Mutating a nanobody against an AraC/XylS-type helix-turn-helix domain

The target is an HTH araC/xylS-type domain-containing protein from Hydrocarboniphaga effusa.

Target sequence: MNRLDGDPGASVAASRRASGTSLRMLEARAFIEAHFTHPITPTRIARHVGLATPLLNREFQRAFGESPRQVLMNCRMRAAHDRLADGTPTTEVALQVGYHSDRTFAADYRKWLSAAQ

Starting nanobody, numbered sequentially rather than by an antibody scheme: QVQLQESGGGLVQAGGSLRLSCAASGTIFDVYVDGWYRQAPGKQREWVAGINDFGNTRYADFVKGRFTISRDNAKNTVFLQMNSLKPEDTAVYYCNRLDLRGPSGRLPWGKGTQVTVSS

Structure prediction before any mutation:
């Protein structure tokens, strides 16, 4: 008689690895969310959490299903969306959310809007 | 807390130049944008130019290369160099600072500095 065993050992081991990585990844995400208006890079984020950049990129994707750059863009675009809704001019909003180019901002914003479903 | 004071306005002929100053005093913000705004009689205040805490700058379309915003961090002062002035630039000019991360947001508006461009 075989008991289907959810393999608690494997599940616990996966949880431990994810938890350890998740703590640094939660710190990395919090750093992005606190500094999204600044020109932060994956290297700067990796330095913040004490990881090599390739390791940050890989583990961040695994933890969140998104790259650090994608999370940064989403933070910027959510903030931009709210400020545009308040009537703030597009060029002023681009500056506020860390863009140096209106053209790049507009392109990224249109892309972000269309990706909502 | 942080207080901003505008100066440098005046009367100038069309085609002339002025340099506005915005002196900041008080607590330093980590993440912020400084801006120049203007308000002509009977009109809403409109954004002219901005500079963020790491030096990136943007301008309203009507500026068309005539104005330059800059900052002297040592003096905690923001400037607006206005060249090729037109009668349409006549307004009270204000500077302001917006905290981008906190709930406090925009500082109170000052008295501004009058710019008058005669034709």
């Amino acid at each position: 008689m075989n008991r289907l065993d959810g393999d608690p050992g494997a599940s616990v081991a996966a949880s431990r690895r994810a938890s350890g990585t998740s703590l640094r990844m939660l710190e990395a995400r919090a750093f992005i969310e606190a500094h999204f208006t600044h020109p932060i890079t994956p290297t700067r984020i990796a330095r913040h959490v004490g990881l090599a950049t390739p390791l940050l990129n890989r583990e961040f994707q695994r933890a969140f299903g998104e790259s650090p750059r994608q999370v940064l863009m989403n933070c910027r675009m959510r903030a931009a969306h709210d400020r545009l809704a308040d009537g703030t001019p597009t060029t002023e909003v681009a500056l506020q959310v860390g863009y140096h180019s209106d053209r790049t901002f507009a392109a990224d914003y249109r892309k972000w809007l269309s990706a909502a479903q | 807390q942080v207080q901003l004071q505008e100066s440098g306005g005046g009367l100038v002929q069309a085609g002339g130049s002025l340099r506005l100053s915005c002196a900041a005093s008080g607590t330093i913000f980590d993440v912020y944008v400084d801006g120049w705004y203007r308000q002509a009689p009977g009109k809403q205040r409109e954004w002219v130019a901005g500079i963020n805490d790491f030096g990136n700058t943007r301008y309203a379309d009507f500026v068309k290369g005539r104005f330059t915003i800059s900052r002297d961090n040592a003096k905690n002062t923001v400037f607006l160099q206005m060249n090729s002035l037109k009668p349409e630039d006549t307004a009270v000019y204000y500077c302001n600072r917006l905290d981008l991360r906190g709930p406090s947001g925009r500082l109170p508006w000052g008295k501004g500095t009058q710019v008058t461009v005669s034709s």

All structures and binding outcomes here are computed predictions, not measurements.

The starting nanobody is our first reference, the design a variant has to beat. We begin with G50L in CDR2 and L100H in CDR3. The binder's G50 only grazes target L95, while its L100 rests against target T37 and Q96. In this variant, the interaction with the target is predicted to weaken. No reliable pose emerges, and either mutation could be responsible, so neither is kept.

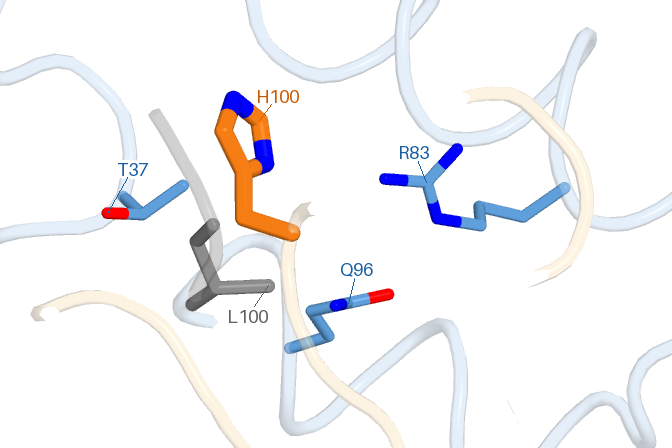
L100H near target T37, R83 and Q96, with the old side chain in gray, the new one in orange and target residues in blue. These views use one predicted model apiece and draw its polar contacts as dashes; the description keeps to bonds found in a majority of the models.

The next variant pairs G50Y with R58L, also in CDR2. The binder's R58 lies against target T91, L95 and H100, hydrogen-bonds to the H100 backbone and forms a salt bridge with D102. In the model, the pair makes the binder far less sticky, and its placement is uncertain. Tyrosine may crowd position 50, and leucine cannot make arginine's polar contacts, but the effects cannot be separated here.

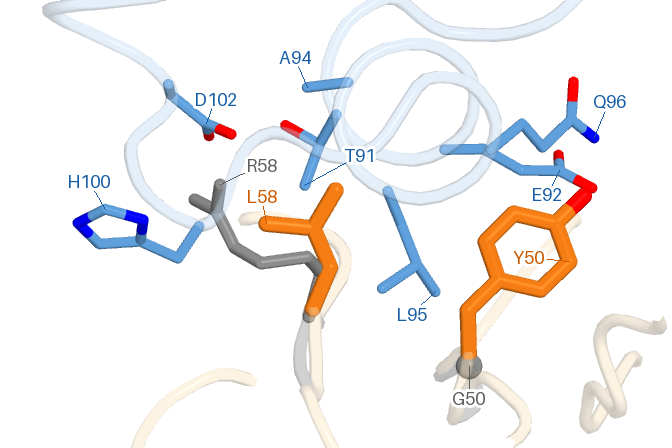
R58L and G50Y laid onto the reference pose, near target T91, E92, L95, H100 and D102.

Now G50W is combined with F54L, replacing a CDR2 ring that packs against target H38 and P39. This binder is predicted to bind far more weakly than the reference. It has no trustworthy pose. Every variant so far has enlarged G50, which suggests a lack of room there, though each has carried a second mutation.

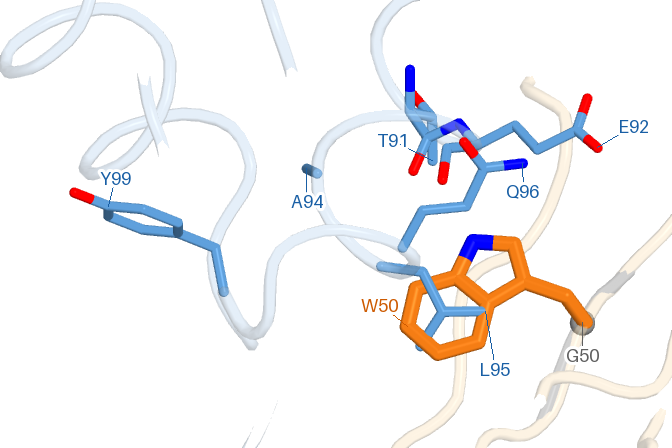
G50W laid onto the reference pose, near target T91, E92, L95 and Y99.

R58L alone removes the arginine that reaches target H100 and D102 while leaving G50 intact. Against the reference, it likely loses on predicted binding. The model cannot settle on a pose. Presumably the shorter, branched leucine gives up the salt bridge and hydrogen bond without fitting well enough to repay them.

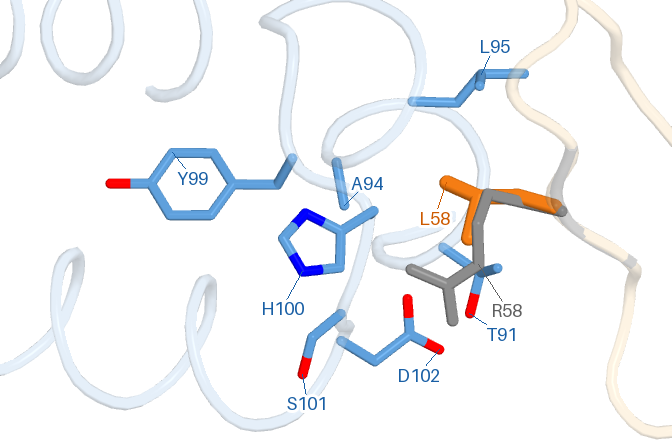
R58L laid onto the reference pose, near target T91, L95, H100 and D102.

L100M changes the binder leucine that sits between target T37, in a loop, and Q96, in a helix. In this variant, the predicted interaction is strengthened. Methionine keeps both partners, while the binder's L98 gains contact with target R83 and its N56 stops packing against target H100. A flexible chain may let CDR3 settle more comfortably, although the contacts do not clearly explain the gain. L100M joins the reference.

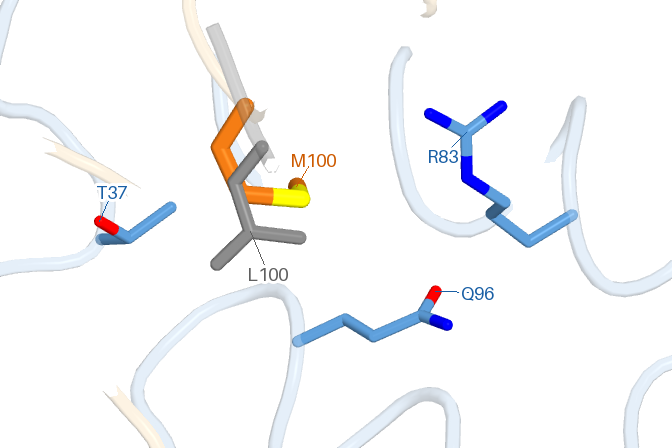
L100M with target T37, R83 and Q96.

Next comes R58M. In the current reference, the binder's arginine touches target T91 and L95 and pairs with D102. The mutation renders the binder stickier in the model. The salt bridge goes, but methionine retains T91 and L95 and adds A94, Y99, H100 and S101, spanning the helix and the loop that follows it. Since leucine fared poorly here, the advantage probably comes from a long, unbranched shape as well as hydrophobicity. R58M is carried forward with L100M.

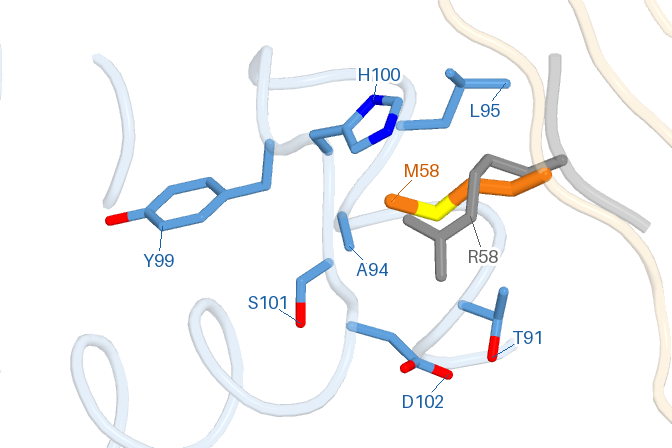
R58M with target T91, A94, L95, Y99, H100, S101 and D102.

F54L now appears by itself, replacing the binder's ring against target H38 and P39. This binder is expected to bind about as strongly as the reference. Leucine loses P39 but holds on to H38, so an aromatic ring seems dispensable if a sizeable nonpolar group remains. The tie also points toward G50W as the trouble in the earlier pair, though the background differs. The reference keeps F54.

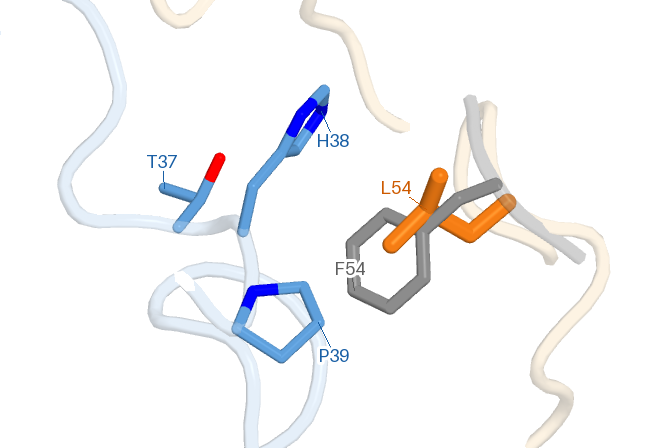
F54L with target T37, H38 and P39.

N56H and Y59G both lie in CDR2, where N56 leans on target H100 and Y59 only brushes target T91. Against the reference, the pair likely ties on predicted binding. The new histidine keeps the H100 contact and hydrogen-bonds to the backbone of target Y99, while glycine remains at the fringe of T91. Both changes may be tolerated, or their effects may cancel. Neither is adopted.

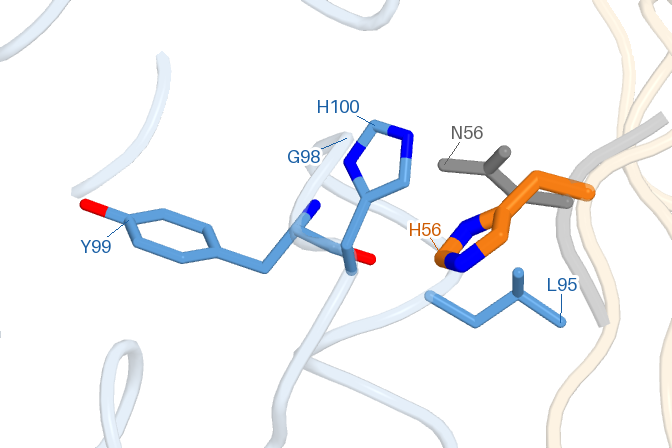
N56H with target L95, G98, Y99 and H100.

The following variant carries D53V and M58I. The binder's D53, in CDR2, packs against and hydrogen-bonds to target H38, and M58 covers the patch from T91 to S101. The predicted interaction is greatly weakened, and no dependable pose is found. Valine's side chain cannot hydrogen-bond, and isoleucine brings branching back to position 58. Either could plausibly account for the loss.

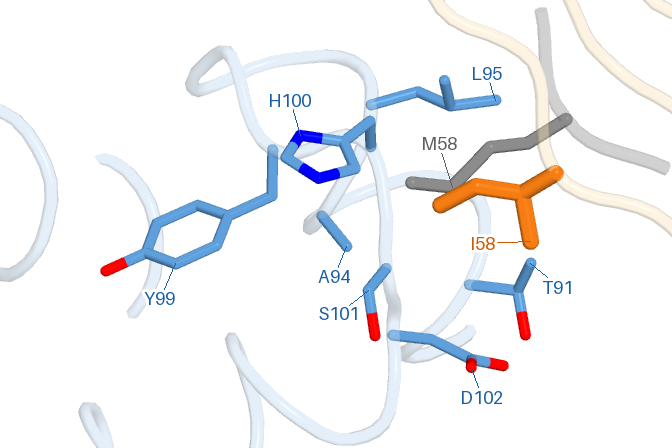
M58I with target T91, A94, L95, Y99, H100, S101 and D102.

D53S alters only the binder aspartate that bonds to target H38. It leaves the binder less sticky in the model. Serine makes no lasting contact with the target, and the binder's M100 trades its packing on target Q96 for a backbone hydrogen bond to R83. Being polar is apparently not enough at position 53, where H38 seems to call for aspartate's reach or charge. D53 stays.

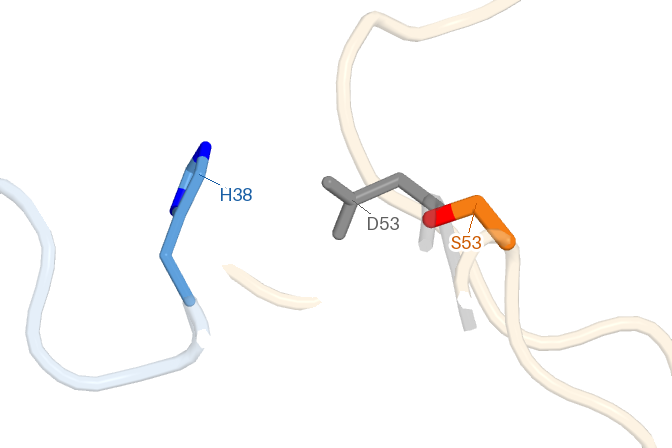
D53S with target H38.

F54E and M58R put charges in place of the binder's ring on target H38 and P39 and its methionine beside target L95. This binder is predicted to bind much more weakly than the reference. It also adopts a different pose: E54 touches target S19, while R58 packs against L23, forms a salt bridge with E27 and sits near the like-charged R24. The move suggests that the original site no longer suits the binder, and a new salt bridge elsewhere does not make up for it.

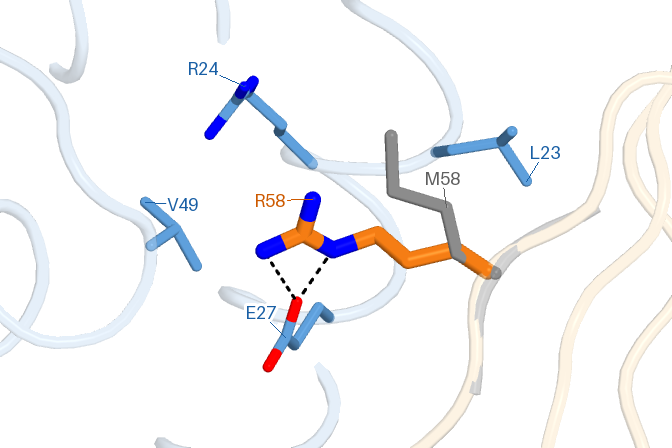
M58R with target L23, R24, E27 and V49, with the old binder laid onto the new pose.

F54A with M58R changes the same two binder positions, this time trimming the ring on target H38 and P39 to a methyl group. Against the reference, it likely loses heavily on predicted binding. The pose is unresolved. Giving up nonpolar packing at both patches is a reasonable explanation, but alanine's share of the loss is unknown.

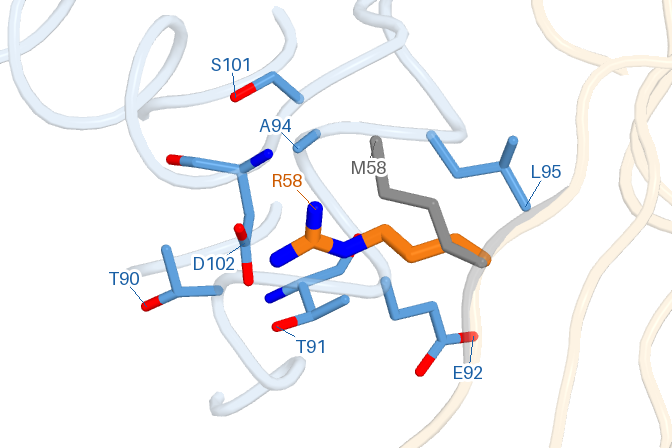
M58R laid onto the reference pose, near target T91, A94, L95, S101 and D102.

G50I is a single mutation at the binder glycine that skims target L95. In this variant, the computed interaction is much weaker, with no convincing pose. This time there is no second mutation to blame. All four bulky replacements of G50 have appeared in losing variants, so the glycine probably leaves space that the target helix or neighboring binder side chains need.

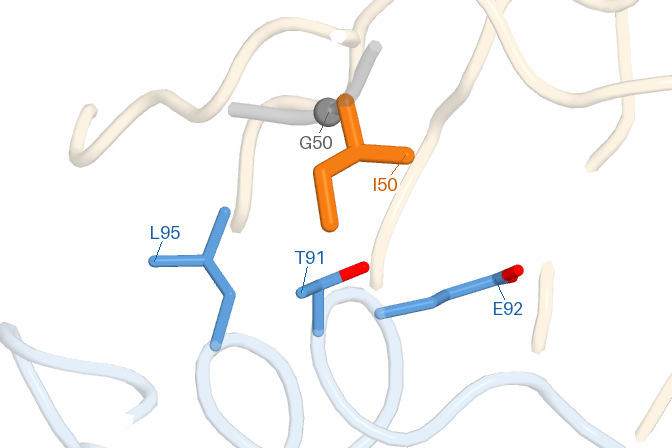
G50I with target T91, E92 and L95.

F54E alone places a carboxylate where the binder's ring meets target H38 and P39. It makes the binder far less sticky in the model. Glutamate touches H38 and loses P39, just as leucine did, so the lost contact does not explain the difference. More likely, a charge is costly to shield from water here, especially next to the binder's already negative D53. F54 stays.

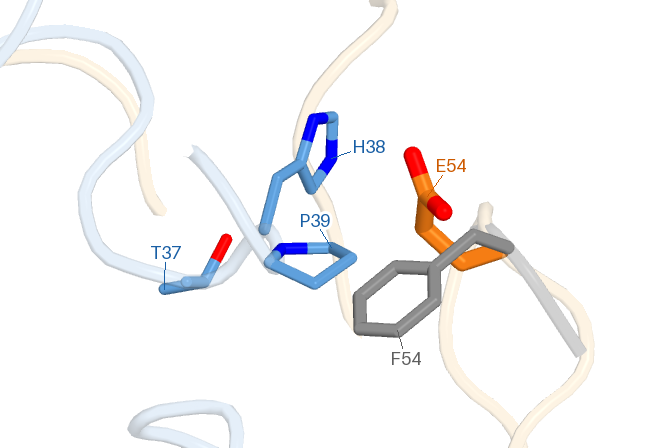
F54E with target T37, H38 and P39.

V31E in CDR1 is paired with L98R in CDR3. The binder's V31 rests on target H38, and L98 on target Q96. This binder is predicted to bind more strongly than the reference. E31 keeps the H38 packing and adds hydrogen bonds to target H35 and T37, whereas R98 leaves Q96 and lies near target R83, another positive charge. The contacts make glutamate the likelier source of the gain, but neither mutation is tested alone. Both enter the reference.

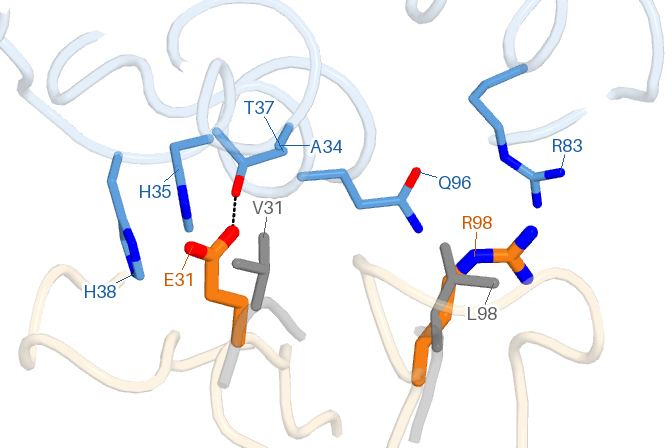
V31E and L98R with target H35, T37, H38, R83 and Q96.

E31D and Y59D follow, shortening the binder glutamate that reaches target H35, T37 and H38 and replacing the tyrosine at the edge of target T91. Against the reference, the pair likely loses on predicted binding. D31 retains T37 and H38 but misses H35, and the binder's R101 loses a hydrogen bond to the backbone of target A34. D59 stays peripheral. Aspartate may simply be too short at position 31, although an effect of the charge at 59 cannot be excluded. Neither is kept.

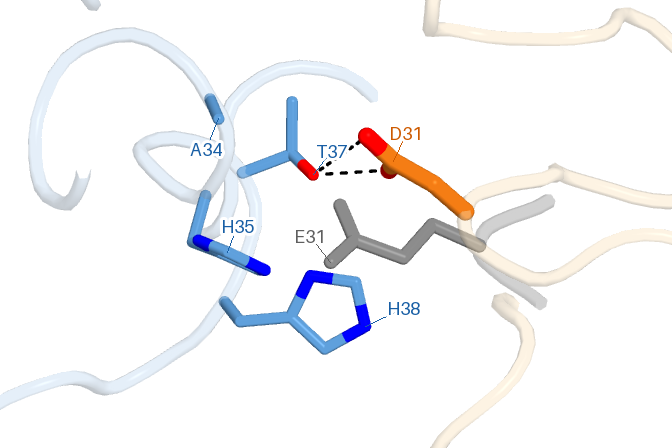
E31D with target A34, H35, T37 and H38.

M58R by itself restores the binder's original arginine where methionine now touches target T91, A94, L95 and Y99 through D102. In this variant, the predicted interaction is greatly weakened. Arginine recovers its salt bridge to D102 and its hydrogen bond to the H100 backbone, and the binder's E31 gains packing on target H35, but the packing at position 58 shrinks to T91 and L95. Broad, close packing seems to be worth more here than the ion pair, so M58 remains.

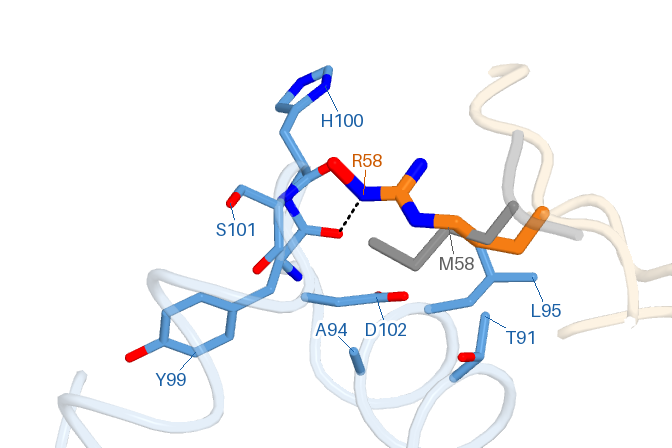
M58R with target T91, A94, L95, Y99, H100, S101 and D102.

The best design carries V31E, R58M, L98R and L100M. It has a confidently modelled interface and is predicted to bind far better than the starting nanobody.

Final sequence: QVQLQESGGGLVQAGGSLRLSCAASGTIFDEYVDGWYRQAPGKQREWVAGINDFGNTMYADFVKGRFTISRDNAKNTVFLQMNSLKPEDTAVYYCNRRDMRGPSGRLPWGKGTQVTVSS

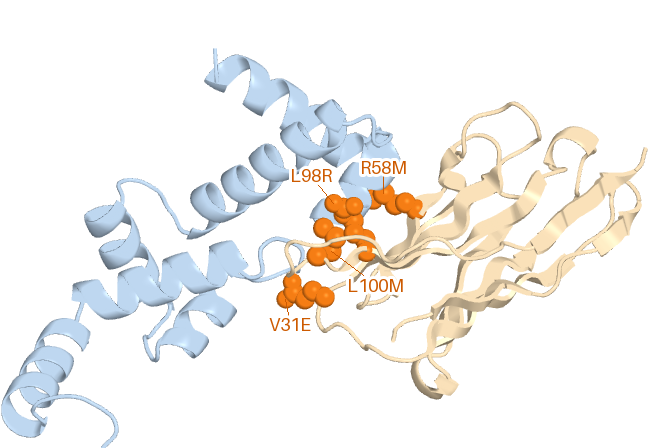
The final complex, with the target in pale blue, the binder in pale orange and the side chains that differ from the start as orange spheres.

The predictions favor a binder that covers two patches of this target. One is the helix from T91 to Q96 and the stretch after it, through D102. Here they favor long, unbranched methionine at binder position 58 over arginine or leucine, and glycine at 50, where bulk is best avoided. The binder's V33, Y37, W47 and N52 also meet this helix, with Y37 hydrogen-bonding to target E92, but their importance is untested. Binder positions 56 and 59 appear more forgiving.

The other patch is the target loop from H35 to P39. It favors aspartate at binder position 53 to hydrogen-bond with H38, a large nonpolar side chain such as phenylalanine or leucine at 54, and probably glutamate at 31, long enough to reach both H35 and T37. Serine at 53 and glutamate at 54 are disfavored. Between the patches, the predictions favor methionine at binder position 100, bridging target T37 and Q96, while the value of the binder's R98 remains unknown.